A glutamate on a loop of the target, an ATP-dependent DNA ligase from Mycolicibacterium, meets both chains of the starting antibody Fv. The heavy chain hydrogen-bonds to its backbone, while the light chain pairs with its charge.

Target: MRATTEAVIVGAFAGHRGEVGTLVLAAHDEAGQLVLLGQVGTGFSGAERRRLATLLAGTEVSAPPVAVGASMSGVQWFKPRYVGEVAYREYHAGKGLRHASWKGLRSEPASGVCLPRDAGAAPG

Starting Fv: VH: QVQLQQSGPELVRPGASVKISCKASGYTFTKYGMNWVKQRPGQGLEWIGWIAAYSDDTKYNEKFKGKATLTVDKSSSTAFMQLSSLTSEDSAVYFCATRLPDGRNYWGQGTTVTVSS VL: DIVMTQAAFSNPVTLGTSASISCRSSKSLDDSNYPTSLYWYLQRPGQSPQLLIYRISNRASGVPDRFSGSGSGTDFALRISRVEAEDVGVYYCGQIFRMSLTFGTGTKLELK

Computed backbone of the complex, before any changes:
């Protein structure tokens, strides 16, 4: 019923001590640009959030690797290296993933992660 | 205003290496990737590979693994391709190309590499 | 790996008439979760390639409306209404999958 997509981790909000909060996700558009895909805040165990915090700590960067709006304050940005999978209801270009749920890390290279079908494009 | 300016023609000997450049202007270089394409005289287009300017991640056509090495210099907005162990099969025109949003697509003018003994 | 096949030559066309160029992939390009990234390029004599069509049927910036693309599965076509002299050149389809680009073999458009 729900679609899944691979997603590149590019940022995280702070969580509990030693944990990541909500992840900020990206994928490549057809121009090969890494763009904002959405956010995912559910589907993690506490242990998973701690593991992700440790894993991502070595890849911190000061500037976002994707274009973001002004409302993205409070995000720690990371090099676009690690890939996970998320379940979601719909993807809308410019708005992001709806009802995203984390499904775990994947070994796929970040370079192969592409935007899923835009539900707002053409009917049917 | 978007422009990809490639380095000039190269005449090189078999067994040597060559590094050609592609300087980008008119867009945010670090947001996008750069493709490289080979075209031998009178022949079609072959995709060599792609490099993400934002992360240095690469993807290569299997045919060109070990032959081509793609790099970028973010500070100069320049992409590079090094070709190693040159043979006559490497004599070709090489293009850099980038895809931008909304159907924009830009190609460099091409760099001719001639491998002769 | 996906192979994109084109006939080497189109049927010669008279200026002002229509031309059609076909592209066939070795595997279906349809995917339930991801859009089909099928492109068309023109390389005029002595020039770099230029993008004409992206995502099967969308014209690139500055491309006249006499160019149109269509197709699905393994079969794709570029149509040119009212062919003009500057349309002479080699037409390539191209497919992008996980950032890998595969070009078709190229079709030369010739005038009668």
């Amino acid at each position: 019923m729900r679609a899944t997509t691979e997603a590149v981790i590019v940022g995280a909000f702070a969580g509990h001590r030693g944990e990541v909060g909500t992840l900020v996700l990206a994928a490549h558009d057809e121009a090969g640009q890494l763009v904002l895909l959405g956010q995912v805040g559910t589907g993690f165990s506490g242990a998973e959030r701690r593991r992700l915090a440790t894993l991502l700590a070595g890849t911190e960067v000061s500037a976002p690797p994707v274009a973001v709006g002004a409302s993205m304050s409070g995000v720690q940005w990371f090099k676009p290296r690690y890939v996970g999978e998320v379940a979601y209801r719909e993807y809308h270009a410019g708005k992001g993933l709806r009802h995203a749920s984390w499904k775990g890390l994947r070994s796929e290279p970040a370079s192969g992660v592409c935007l899923p079908r835009d539900a707002g494009a053409a009917p049917g | 205003q978007v422009q990809l300016q490639q380095s000039g023609p190269e005449l090189v000997r078999p067994g040597a290496s060559v590094k050609i450049s592609c300087k980008a202007s008119g867009y945010t270089f670090t947001k996008y990737g750069m493709n490289w394409v080979k075209q031998r005289p009178g022949q079609g287009l072959e995709w060599i590979g792609w490099i993400a300017a934002y992360s240095d991640d690469t993807k290569y056509n299997e045919k060109f693994k070990g032959k081509a090495t793609l790099t970028v210099d973010k500070s100069s907005s320049t992409a590079f391709m090094q070709l190693s162990s040159l043979t006559s099969e490497d004599s070709a025109v090489y293009f850099c190309a980038t895809r931008l949003p909304d159907g924009r697509n830009y190609w460099g003018q091409g760099t001719t590499v001639t491998v002769s003994s | 790996d996906i192979v994109m096949t084109q006939a080497a030559f189109s049927n010669p066309v008279t200026l002002g008439t229509s031309a059609s160029i076909s592209c066939r992939s070795s595997k279906s390009l349809d995917d339930s979760n991801y859009p089909t990234s099928l492109y068309w390029y023109l390389q005029r004599p002595g020039q770099s390639p230029q993008l004409l069509i992206y995502r099967i049927s969308n014209r690139a910036s500055g491309v006249p409306d006499r160019f149109s693309g269509s197709g699905s599965g393994t079969d794709f076509a570029l149509r040119i209404s009212r062919v003009e002299a500057e349309d002479v050149g080699v037409y390539y389809c191209g497919q992008i999958f996980r950032m890998s680009l595969t070009f078709g073999t190229g079709t030369k458009l010739e005038l009668k």

Every structure and effect described here is computed, and none has been confirmed by experiment. Binder residues are marked heavy or light and numbered sequentially along each chain; unmarked residues belong to the target. Each round mutates the incumbent, the best design so far, and only improvements carry forward.

Round 1 combines heavy Y32S, light D31V and light Y34W. Heavy Y32 hydrogen-bonds to Q33, the light D31 backbone to R117, and light Y34 to T5 while resting on L115 and P116. Against the incumbent, the variant loses heavily on predicted affinity. No reliable pose emerges, perhaps because the tyrosines' contacts are disrupted.

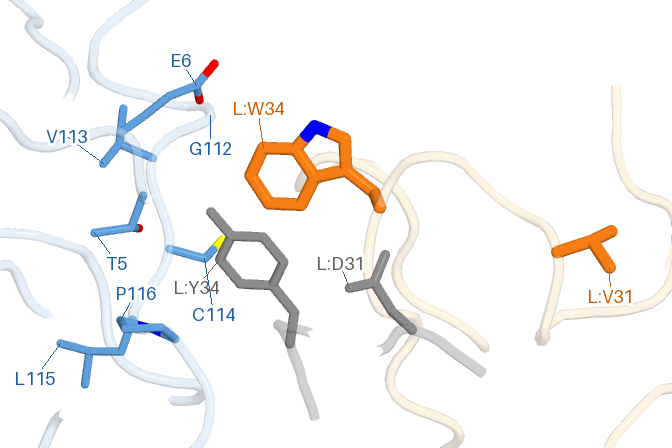
Light Y34W and D31V (old side chains gray, new orange) are overlaid on the earlier pose near target T5, L115 and P116 (blue). In every panel, a dashed line is a polar contact in that particular model; some don't hold up in repeat predictions, and the text doesn't count them.

Round 2 tests heavy K31Y, light N33E and light Y39R. Heavy K31 grazes Q33 and L34, light N33 pairs backbones with R117, and light Y39 hydrogen-bonds to E30. Predicted affinity is greatly diminished. The binding geometry is uncertain, but arginine may fit E30 poorly here despite its complementary charge.

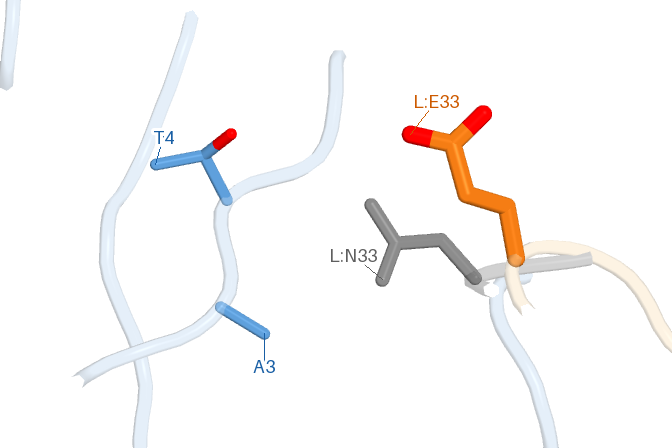
Light N33E is shown with target A3 and T4.

Round 3 makes heavy K31Y, heavy P101W and light M99S. The old heavy residues only brush the target, whereas light M99 lies against H28 and G32. The mutations strongly destabilize the modelled complex, leaving no dependable pose. Lost methionine packing or added aromatic bulk could be responsible.

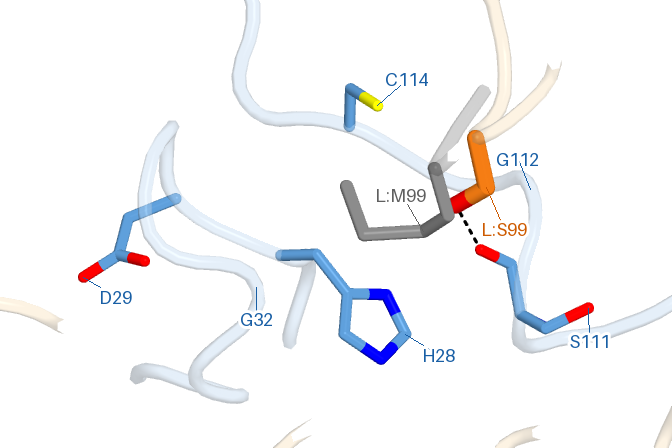
Light M99S is shown with target H28, G32 and C114.

Round 4 introduces heavy K31H, heavy T58H and light P35Q, where the old residues respectively graze Q33, graze S111 and rest on R117. Predicted binding is roughly preserved, and the incumbent stays. The heavy H58 backbone bonds to S111 and light Q35 to the L115 and P116 backbones, but light Y34 loses T5 and L115. Gains and losses plausibly cancel.

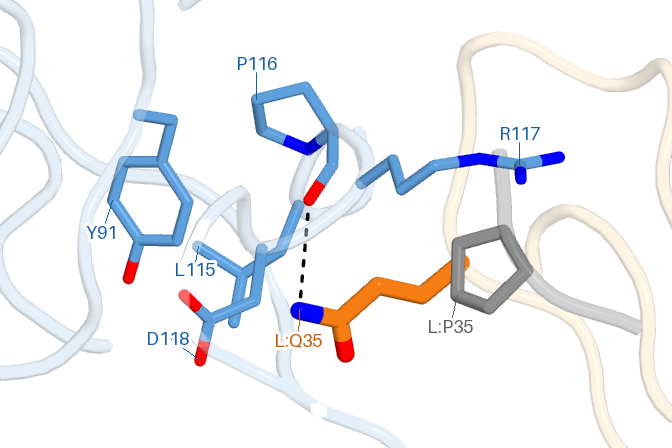
Light P35Q is shown with target L115, P116 and R117.

Round 5 tries heavy Y54V, light D31M and light S32Y. Heavy Y54 hydrogen-bonds to H28 and leans on L34; both light residues adjoin R117. The model expects much weaker binding and cannot place the Fv reliably. Valine's inability to supply the H28 bond may contribute.

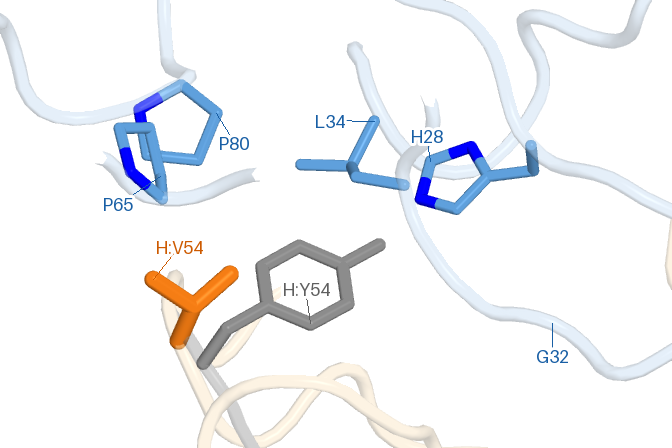
Heavy Y54V is shown with target H28, L34 and P80.

Round 6 combines heavy P101S, heavy N105E and light N33D. Heavy P101 skims A31, heavy N105 has no steady contact, and light N33 pairs backbones with R117. The variant wins on predicted affinity and becomes the incumbent. The mutated positions keep their contacts, which leaves the gain without a direct explanation. Elsewhere, heavy T58 gains a backbone bond to S111 and light P35 meets P116, while light R98 releases G112.

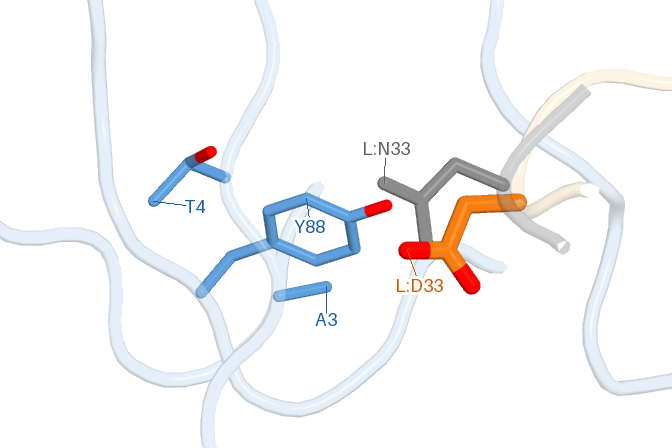
Light N33D is shown with target A3, T4 and Y88.

Round 7 makes heavy Y54M, light D33W and light Y34F, replacing residues that hydrogen-bond to H28, R117 and T5, respectively. Computed affinity falls far below the incumbent's, with no trustworthy pose. Both tyrosine hydroxyls disappear, suggesting that hydrophobic bulk alone may not suffice, although the new tryptophan could also interfere.

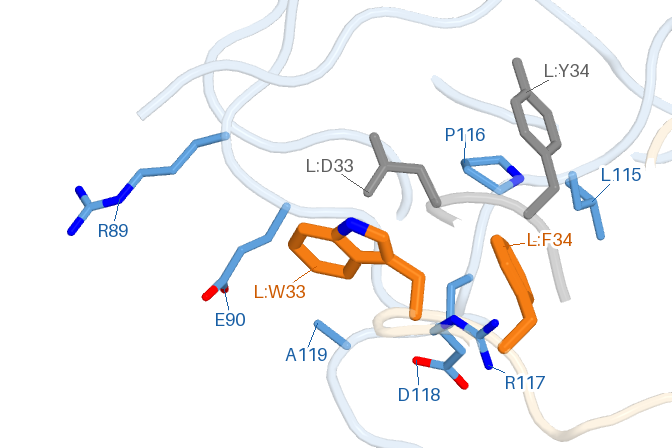
Light Y34F and D33W are overlaid on the earlier pose near target L115, P116 and R117.

Round 8 tests heavy K31S, heavy G33R and light R98K. The old heavy residues skirt G32, and light R98 forms a salt bridge with E6. The modelled complex is severely destabilized and its geometry unresolved. Arginine may crowd the space glycine leaves, and the shorter lysine may reach E6 less well.

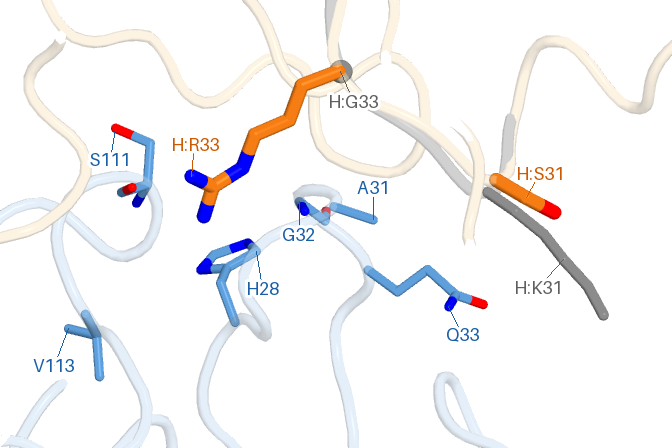
Heavy G33R and K31S are overlaid on the earlier pose near target A31, G32 and Q33.

Round 9 introduces heavy Y54S, D57S and R99I. The tyrosine contacts H28, L34 and P80, the aspartate touches S111, and the arginine bonds to the E30 backbone. Predicted binding is badly impaired. No clear pose results; shrinking the CDR-H2 side chains may remove needed support.

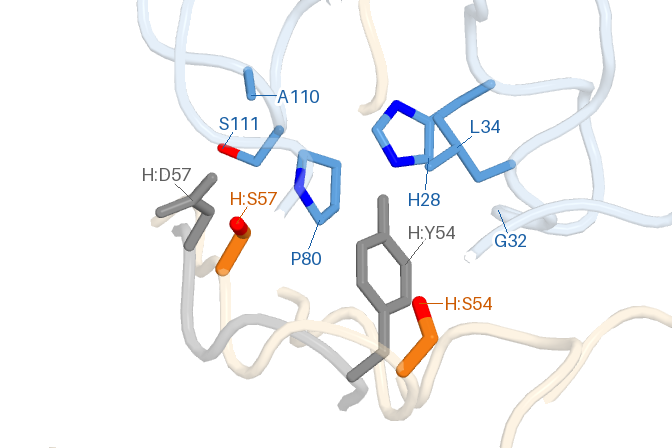
Heavy Y54S and D57S are shown with target H28, L34, P80 and S111.

Round 10 tries heavy K31L, heavy R99H and light R98M, replacing residues that respectively graze Q33, bond to E30 and pair with E6. The model expects greatly diminished binding and settles on no arrangement. One candidate cause is that neutral methionine cannot keep the E6 salt bridge.

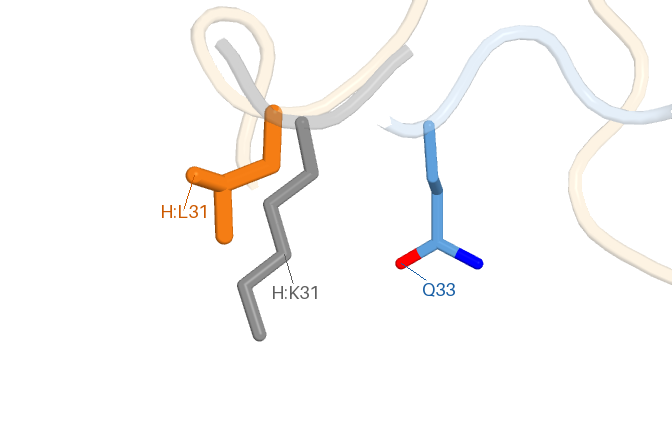
Heavy K31L is overlaid on the earlier pose near target Q33.

Round 11 combines heavy A52L, heavy R99L and light T36I. Heavy A52 has no steady contact, heavy R99 bonds to the E30 backbone, and light T36 brushes R117. The variant wins decisively on predicted affinity and becomes the incumbent. Heavy L52 now reaches H28, G32 and S111, heavy L99 covers E30 and A31, and light I36 remains peripheral. Heavy G33 gains a backbone bond with A31, though heavy Y54 loses some packing. The leucines probably seat the target loop more snugly, but no mutation can be credited alone.

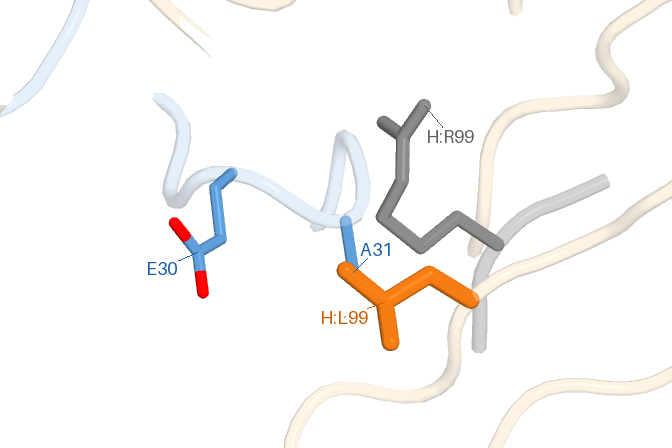
Heavy R99L is shown with target E30 and A31.

Round 12 makes heavy G33A, light D33K and light L101I. Heavy G33 and light D33 pair backbones with A31 and R117, respectively; light L101 has no lasting contact. Predicted affinity improves, and all three mutations carry forward. Those backbone bonds persist, and light I101 still makes no steady contact. Light K33 adds hydrogen bonds to T4 and its backbone, so lysine's long reach and donor group offer a plausible explanation.

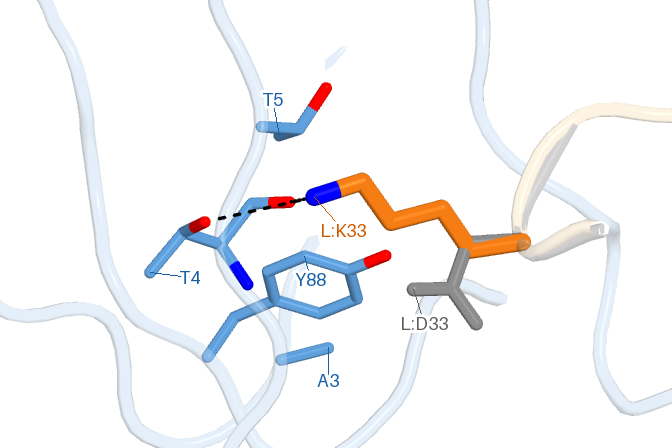
Light D33K is shown with target A3, T4, T5 and Y88.

Round 13 tests heavy A33D, heavy W50F and light Y34R. Heavy A33 bonds to A31, heavy W50 rests on S111, and light Y34 bonds to T5 while lying along C114 to P116. The mutations sharply destabilize the computed complex, and no credible pose remains. Placing charges at close contacts may be costly, as may shrinking the tryptophan.

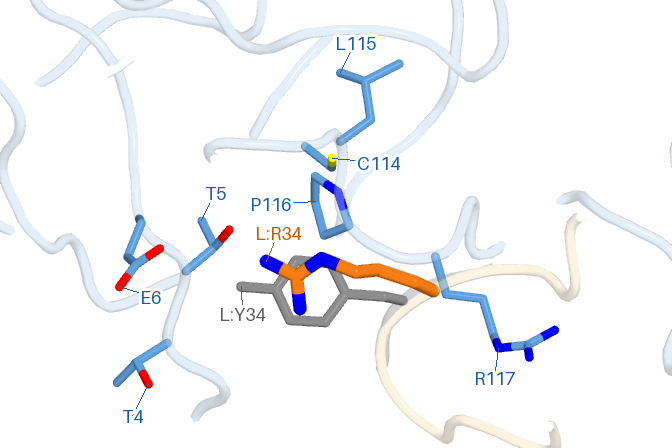
Light Y34R is shown with target T5, C114, L115 and P116.

Round 14 introduces heavy K31G, heavy L99N and light D30E. In the incumbent, heavy K31 hydrogen-bonds to Q33, heavy L99 covers E30 and A31, and light D30 touches P123. Predicted binding is impaired. Heavy G31 only grazes the target, heavy N99 keeps just A31, and light E30 has no steady partner. Each site gives up contact, so the cost may be shared.

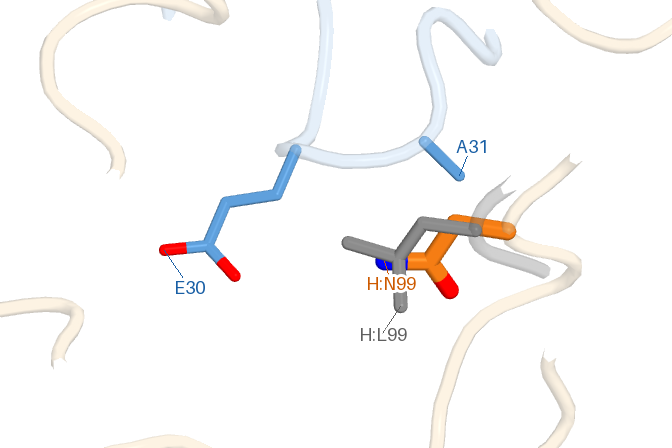
Heavy L99N is shown with target E30 and A31.

Round 15 tries heavy K31H, light S37N and light Y39F. The lysine hydrogen-bonds to Q33, and both old light residues to E30. The model expects diminished binding. Light N37 still bonds to E30, but light F39 loses contact, and heavy Y32 bonds to Q33 instead of heavy H31. Since heavy K31H featured in an earlier tie, the missing tyrosine hydroxyl is the likelier cause.

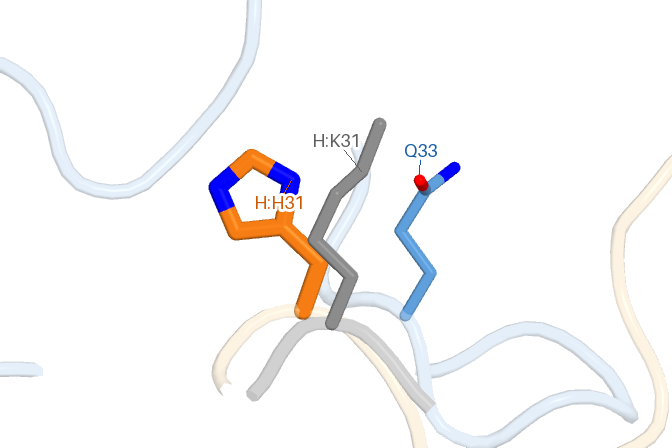
Heavy K31H is shown with target Q33.

Round 16 combines light D31W, K33D and I36E. The aspartate skims R117, the lysine bonds to T4 and R117, and the isoleucine brushes G124. The variant loses heavily on predicted affinity and cannot be positioned with confidence. An earlier incumbent carried light D33, so suspicion falls more on the bulky tryptophan or the added glutamate.

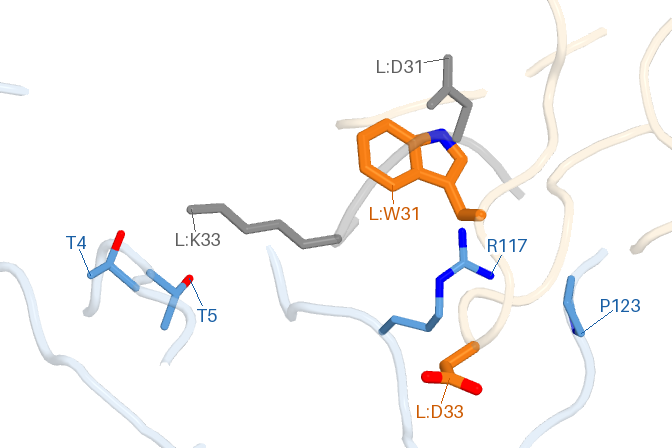
Light K33D and D31W are overlaid on the earlier pose near target T4, T5, R117 and P123.

Round 17 makes heavy K31I, light Y34R and light L38F. The old residues hydrogen-bond to Q33, T5 and, backbone to backbone, G124, respectively. Predicted affinity drops steeply, and the pose is undetermined. Losing the flat tyrosine ring against C114 to P116 may again contribute.

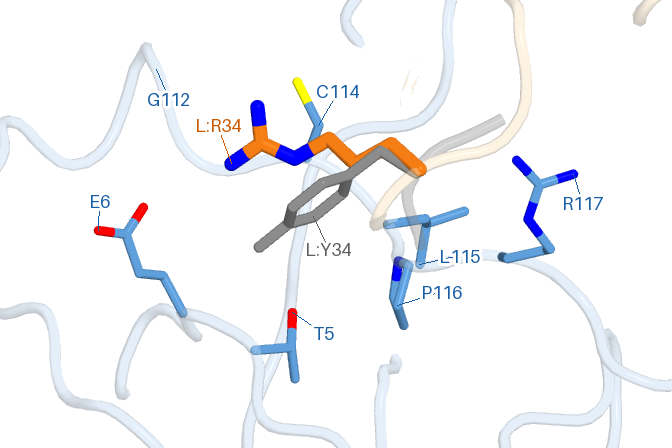
Light Y34R is shown with target T5, E6, C114 and P116.

The best design overall comes from round 12 and is predicted to bind far better than the start. It carries heavy G33A, A52L, R99L, P101S and N105E, with light N33K, T36I and L101I.

Final Fv: VH: QVQLQQSGPELVRPGASVKISCKASGYTFTKYAMNWVKQRPGQGLEWIGWILAYSDDTKYNEKFKGKATLTVDKSSSTAFMQLSSLTSEDSAVYFCATLLSDGREYWGQGTTVTVSS VL: DIVMTQAAFSNPVTLGTSASISCRSSKSLDDSKYPISLYWYLQRPGQSPQLLIYRISNRASGVPDRFSGSGSGTDFALRISRVEAEDVGVYYCGQIFRMSITFGTGTKLELK

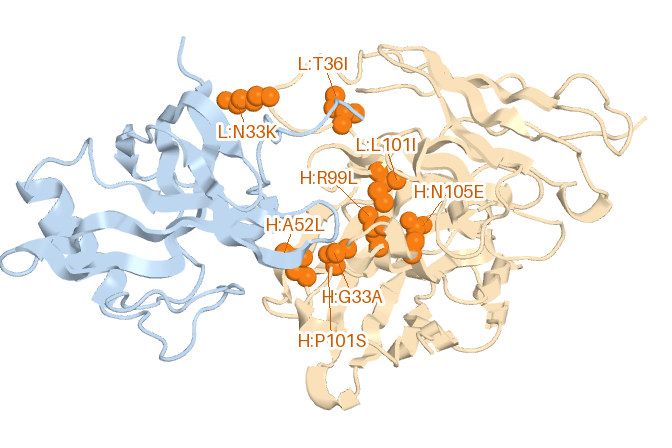
The final complex shows the target in pale blue and the binder in pale orange, with mutated side chains as orange spheres.

The predictions favor a binder that surrounds the target's H28 to Q33 segment with close packing and well-placed hydrogen bonds. That means leucines at heavy 52 and 99, a small residue at heavy 33, methionine at light 99, and heavy Y54 bonding to H28. Target E30 suits the donors light S37 and Y39 and the charge of light R55, while E6 suits light R98. Along the neighboring surface, the favored CDR-L1 offers light K33 to T4, light Y34 to T5 and C114 to P116, and its backbone to R117.

Because mutations always come in groups, these individual preferences remain inferences. The predictions disfavor combinations that replace heavy Y54, light Y34 or light Y39, put a charged residue at heavy 33, or give up the arginine facing E6.